Side-chain edits in a nanobody against a bacterial HTH arsR-type domain-containing protein

The target, an HTH arsR-type domain-containing protein: MTPRKYHHPNPDEISLPRVLAALSDPTRLEMICRLADGQEHDSLELADDLPRSTLTYHTRMLREAGMTWTRSEGRACLIRLRREDLDELFPGVLAAVLASADSREAQE

The starting binder, a nanobody (VHH): QLQLVESGGGLVQAGGSLRLSCTASGSTGLMGWFRQGPGKEREFVAVIFVDDGITYYVDSVKGRFTISRDNAKNTLYLQMNSLKSEDTAVYYCAAGKKFTSGFQYWGKGTRVTVSS

Co-folded model of the target and the binder:
């Protein structure tokens, strides 16, 4: 089986307005929070009870904004945050977003 | 700048069909439909990525709604079949320019009312 290749923007194609537009959705904001530990996660772990089509739409929006790396491994779609790129391009922005939006289920 | 004009809303009986249209005044990279029902937040309905034609739908409309685009007319469509009362909403056309990951341009909306 040939691994699926995902299209990721180069760092010079990533802009702050594009990043902020991708984050202006509650589902995608939660996904970014779940990726905050810096680890790779199966895409299915990024949201509760989302159908695959809806999940794939959201992960594509994050990927094309340059916020995430996606790779296939067997049947799994593994996703991690492009933290180093985002921190270099937009110092402090990702940290502020994560701090303000820290609404993981356990935060209550 | 980029203008989006929706049409095709109206009153329809449950189980019926309706087709929404949205004409864009310029080129787009991402087009979609959102809706806001009474007392609800605006929600994603369907999107089409212009470069590869791949579409995505919210689960509640999958199999009933079809998004499509006529490239020659710069027109987005939403074919809505098997309509239910919960589909009652103002439907908004939305678009983003190529190489964006968001919707920067919005129409004024077209009302769809589904009566039982």
């Amino acid at each position: 089986m040939t691994p699926r290749k995902y299209h990721h923007p180069n760092p010079d194609e990533i802009s702050l307005p594009r990043v902020l537009a991708a984050l202006s959705d509650p589902t995608r904001l939660e996904m970014i929070c779940r990726l905050a530990d810096g680890q790779e996660h199966d895409s299915l772990e990024l949201a509760d009870d989302l159908p695959r089509s809806t999940l794939t739409y959201h992960t594509r929006m994050l990927r094309e904004a340059g916020m995430t790396w996606t790779r296939s491994e067997g049947r799994a779609c593994l996703i991690r945050l492009r933290r180093e790129d985002l921190d270099e391009l937009f110092p402090g922005v990702l940290a502020a977003v994560l701090a303000s939006a820290d609404s993981r289920e356990a935060q209550e | 700048q980029l203008q989006l004009v929706e049409s095709g809303g109206g009153l329809v009986q449950a189980g019926g069909s309706l087709r929404l249209s949205c004409t864009a005044s310029g080129s787009t990279g991402l087009m979609g439909w959102f809706r806001q029902g009474p007392g609800k937040e605006r929600e994603f309905v369907a999107v089409i990525f212009v470069d590869d034609g791949i579409t995505y739908y919210v689960d509640s409309v999958k199999g009933r709604f079809t998004i499509s685009r006529d490239n020659a007319k710069n027109t987005l469509y939403l074919q809505m079949n098997s309509l239910k009362s919960e589909d009652t909403a103002v439907y908004y056309c939305a678009a983003g320019k190529k190489f964006t990951s968001g919707f920067q341009y919005w129409g004024k909306g077209t009302r769809v009312t589904v009566s039982s």

The site is mostly helical. In the starting complex, binder F44 and V47 rest against target Y57, binder L30 and F49 meet target M61, and binder Y56 lies across target T56, Y57 and R60. Binder D51 and D52 form salt bridges with target R60, while the binder loop carrying F99 and S101 reaches target R18, M61, E64 and A65. Numbering is sequential along each chain and follows no antibody scheme.

All structures and binding outcomes here are computed rather than measured. Each round edits the best design so far, called the template.

Round 1 makes Y56->W, and predicted binding suffers greatly. The tyrosine fits against target T56, Y57 and R60, whereas the tryptophan variant cannot be placed reliably. The larger ring may not fit that surface.

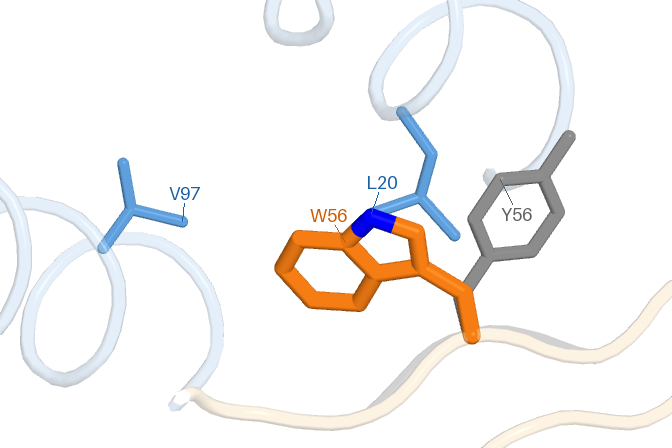
Y56->W with the old binder overlaid on the new pose, showing the old side chain in gray, the new in orange, and target L20 and V97 in blue. These views use one predicted model apiece and draw its polar contacts as dashes; the discussion ignores those that don't recur across predictions.

Round 2 sets S101->W against the template, and its computed binding is superior. Serine hydrogen-bonds to the backbone of target M61, E64 and A65. Tryptophan keeps only the M61 bond but lies against all three and target R18. The added packing may outweigh two further losses, the bridge from binder D51 to target R60 and the backbone hydrogen bond from binder F99 to target R18. The edit is kept.

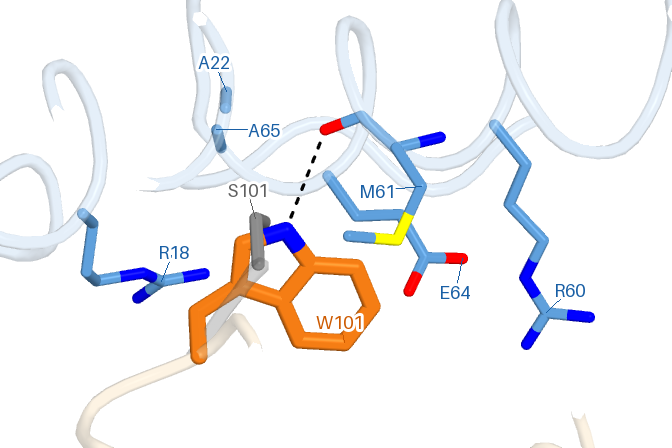
S101->W among target R18, M61, E64 and A65.

Round 3 brings us to F99->S, which helps predicted binding. Phenylalanine only grazes target R18, and serine only grazes target S15 and R18, so these contacts explain little. Binder K98 gains a backbone hydrogen bond to target R18, suggesting that the loop settles differently. The template now carries F99->S/S101->W.

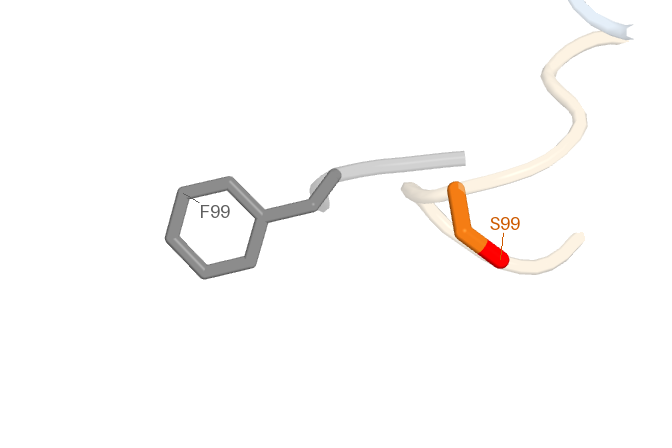
F99->S, with no target residue near enough to draw.

In round 4, the modelled effect of Y56->R on binding is strongly detrimental. The ring that covers target T56, Y57 and R60 is gone, and no dependable pose emerges. A positive charge beside target R60 probably adds to the cost.

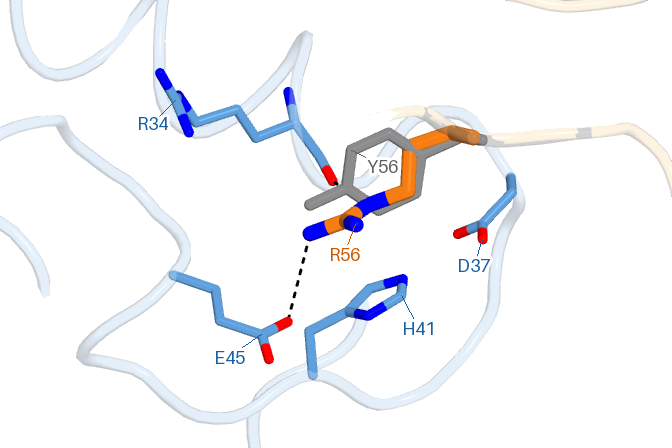
Y56->R with the old binder overlaid on the new pose, showing target R34, D37, H41 and E45.

Round 5 makes W101->S, and predicted binding improves. Tryptophan's packing against target R18, M61 and E64 and its backbone hydrogen bond give way to light contact with target R18 and A21. Binder K98 loses its bond to target R18, but binder S99 now hydrogen-bonds to target E64 and binder F103 meets target M61. This reverses round 2, so the preference at 101 apparently depends on what occupies 99. The new template carries only F99->S.

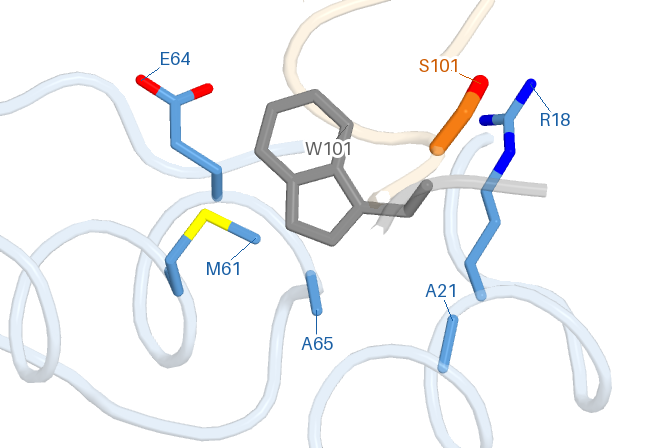
W101->S among target R18, A21, M61, E64 and A65.

Round 6 compares V47->W with the template and finds its computed binding far inferior. Valine sits against target Y57, while tryptophan leaves the binder's placement uncertain. There is probably too little room for so large a side chain.

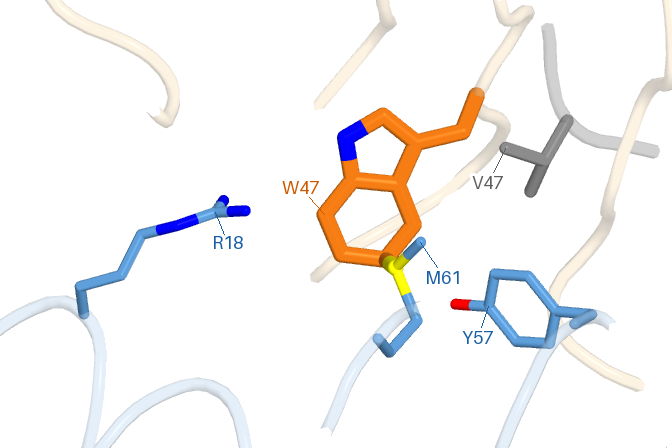
V47->W beside target R18, Y57 and M61.

For round 7, consider Y56->L. It badly hurts predicted binding. In this template the tyrosine both covers its usual patch and hydrogen-bonds to target R60. Leucine yields no trustworthy pose, which suggests that hydrophobicity alone is not enough here.

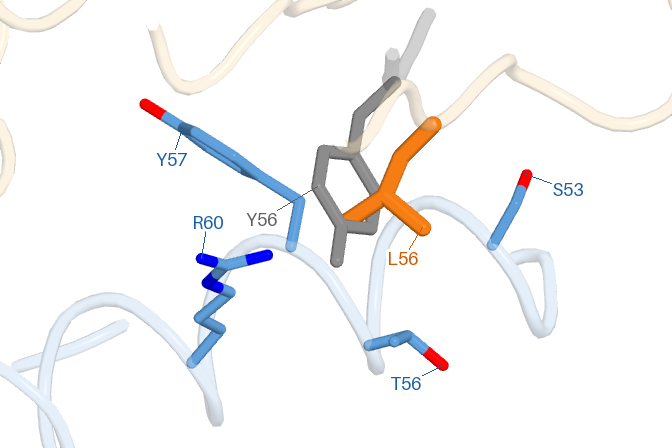
Y56->L beside target S53, T56, Y57 and R60.

In round 8, the modelled effect of Y56->F on binding is about neutral. Phenylalanine lacks the hydroxyl and loses the hydrogen bond to target R60, yet still lies across target T56, Y57 and R60. The flat six-membered ring therefore seems to be what matters. The template keeps tyrosine.

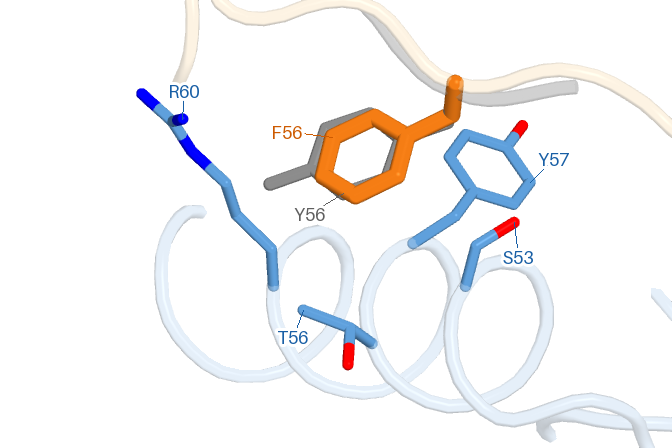
Y56->F beside target S53, T56, Y57 and R60.

Round 9 makes T100->G, and predicted binding improves. Threonine hydrogen-bonds to target R18 and leans on target E64, whereas glycine merely brushes those two and target A65. Losing contacts does not explain a gain, but glycine permits backbone angles that other residues disfavor and may relax the loop. The template becomes F99->S/T100->G.

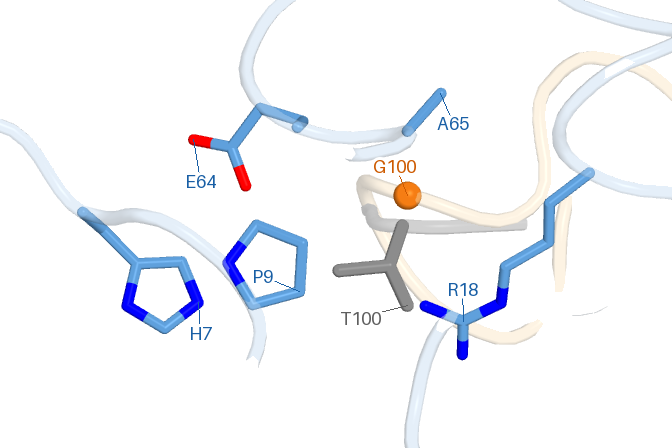
T100->G near target H7, P9, R18, E64 and A65.

Round 10 sets G100->S against the template, and its computed binding is inferior. Both residues make only glancing contact with target R18, E64 and A65, so the contacts offer no reason. Even a small side chain may restrict the loop.

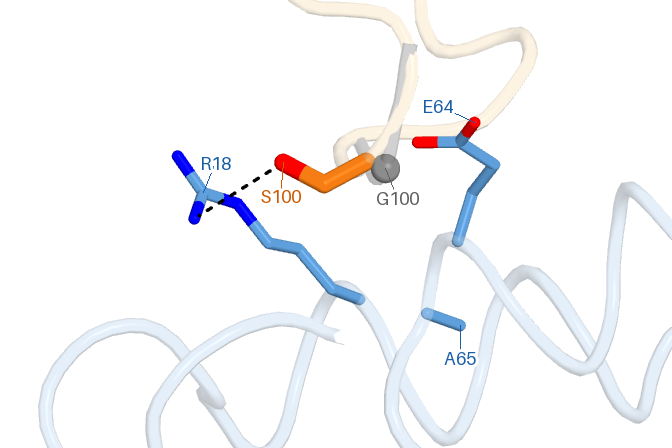
G100->S near target R18, E64 and A65.

Round 11 brings us to D52->L, which severely hurts predicted binding. Aspartate forms a salt bridge with target R60, and with leucine the complex has no reliable arrangement. That charge pair is likely an anchor, one that a nonpolar residue of similar size cannot replace.

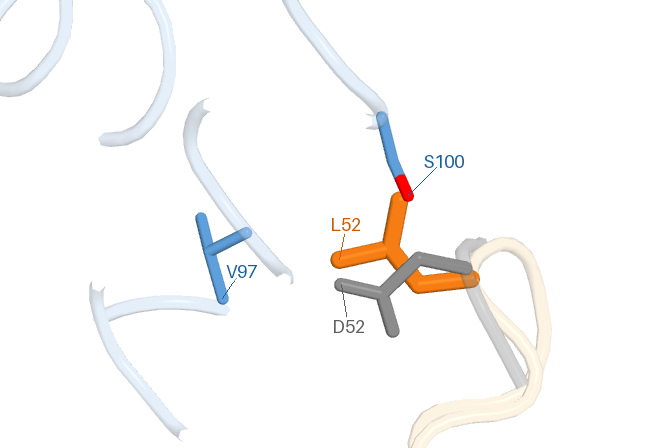
D52->L with the old binder overlaid on the new pose, showing target V97 and S100.

In round 12, the modelled effect of Y56->R on binding is strongly detrimental. As in round 4, packing across target T56, Y57 and R60 gives way to an uncertain pose. The intervening loop edits evidently do not make arginine tolerable.

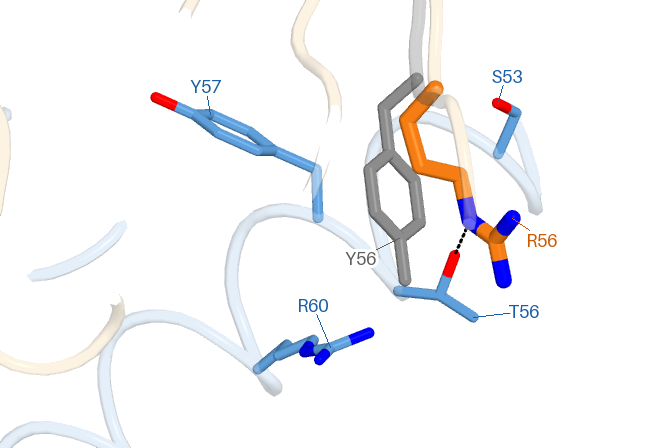
Y56->R beside target S53, T56, Y57 and R60.

Round 13 makes G100->E, and predicted binding suffers greatly. Of glycine's light contacts, glutamate keeps only the one with target R18, and binder S99 loses its hydrogen bond to target E64. Beyond restricting the loop, glutamate may be repelled by that acidic target residue.

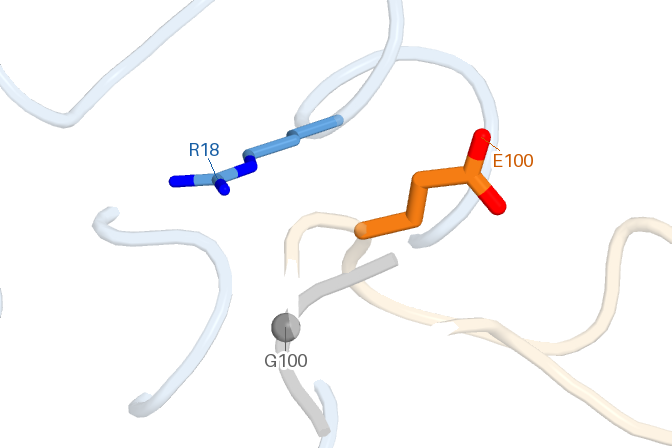
G100->E with the old binder overlaid on the new pose, showing target R18.

Round 14 compares K98->R with the template and finds its computed binding essentially indistinguishable. Lysine scarcely reaches target R18, and arginine brings a like charge close to it with no evident penalty. Neither side chain appears to contribute much, and lysine stays.

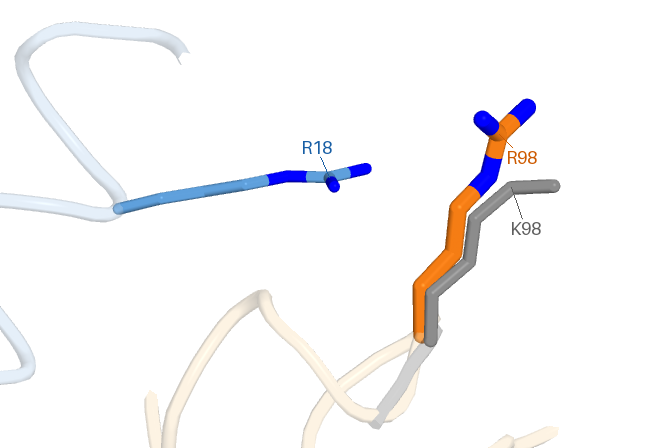
K98->R near target R18.

For round 15, consider Y56->L. It badly hurts predicted binding. This time leucine is seen against target T56 and Y57, but it misses target R60, which tyrosine also covers. Binder D51 regains its salt bridge to that arginine without making up the difference, again pointing to the value of the ring.

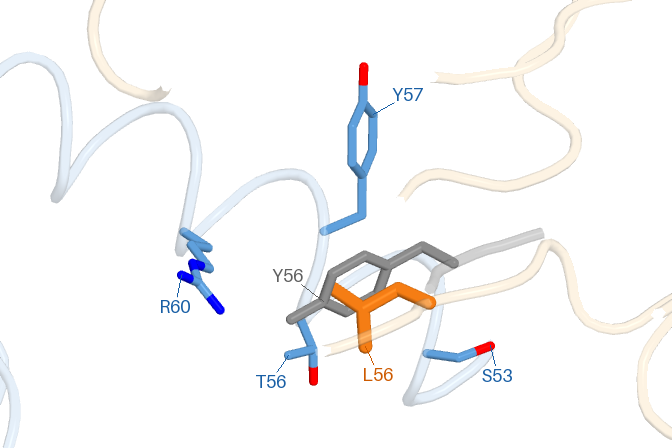
Y56->L beside target S53, T56, Y57 and R60.

In round 16, the modelled effect of S101->Y on binding is detrimental. Serine skims target R18 and A21, whereas tyrosine presses against target R18, to which binder G100 also gains a backbone hydrogen bond. These added contacts do not explain the decline. As in round 5, a bulky residue at 101 seems ill suited to a loop with serine at 99.

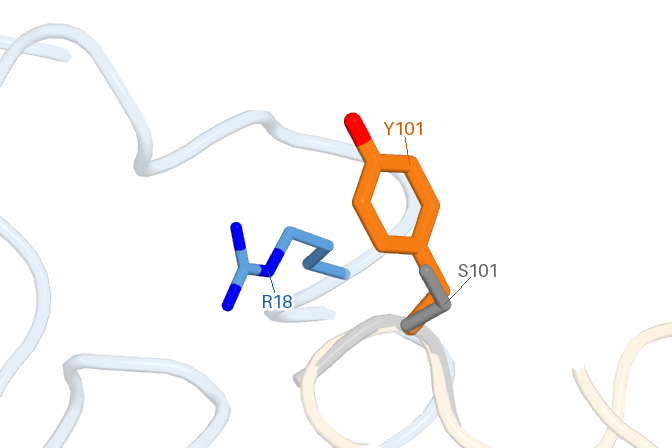
S101->Y near target R18.

The best design overall is F99->S/T100->G, which has a confidently modelled interface and is predicted to bind far better than the start.

Its sequence: QLQLVESGGGLVQAGGSLRLSCTASGSTGLMGWFRQGPGKEREFVAVIFVDDGITYYVDSVKGRFTISRDNAKNTLYLQMNSLKSEDTAVYYCAAGKKSGSGFQYWGKGTRVTVSS

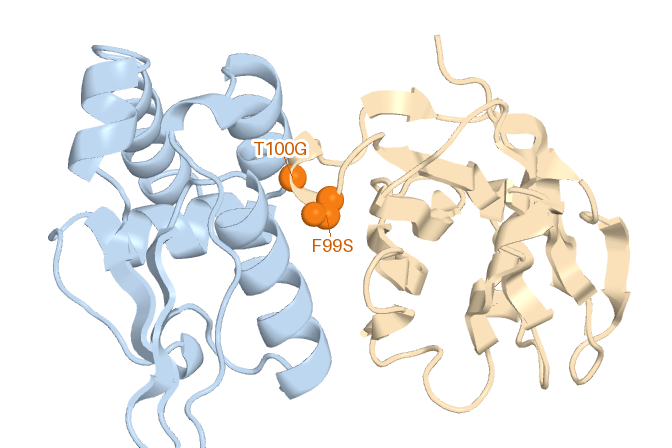
The whole final complex, with the target pale blue, the binder pale orange and the side chains that differ from the start as orange spheres.

The predictions favor a binder that covers target Y57, R60 and M61. Binder position 56 needs a six-membered aromatic ring, with tyrosine or phenylalanine serving and tryptophan, leucine and arginine faring far worse. Aspartate at 52 pairs with target R60, and compact valine at 47 fits against target Y57. Binder L30, F49 and F103 surround target M61, binder F44 meets target T54 and Y57, and binder D59 rests on target P51, though no edit tests these five positions.

In the binder loop facing target R18 and E64, the predictions favor small residues: serine at 99 to hydrogen-bond with target E64, glycine at 100 and, alongside serine at 99, serine at 101. They argue against bulk at 47, against trading the charge at 52 for a nonpolar side chain, and against every side chain tried at 100, especially glutamate. Extra contacts in this loop do not reliably improve predicted binding, so each residue is best judged together with its neighbors.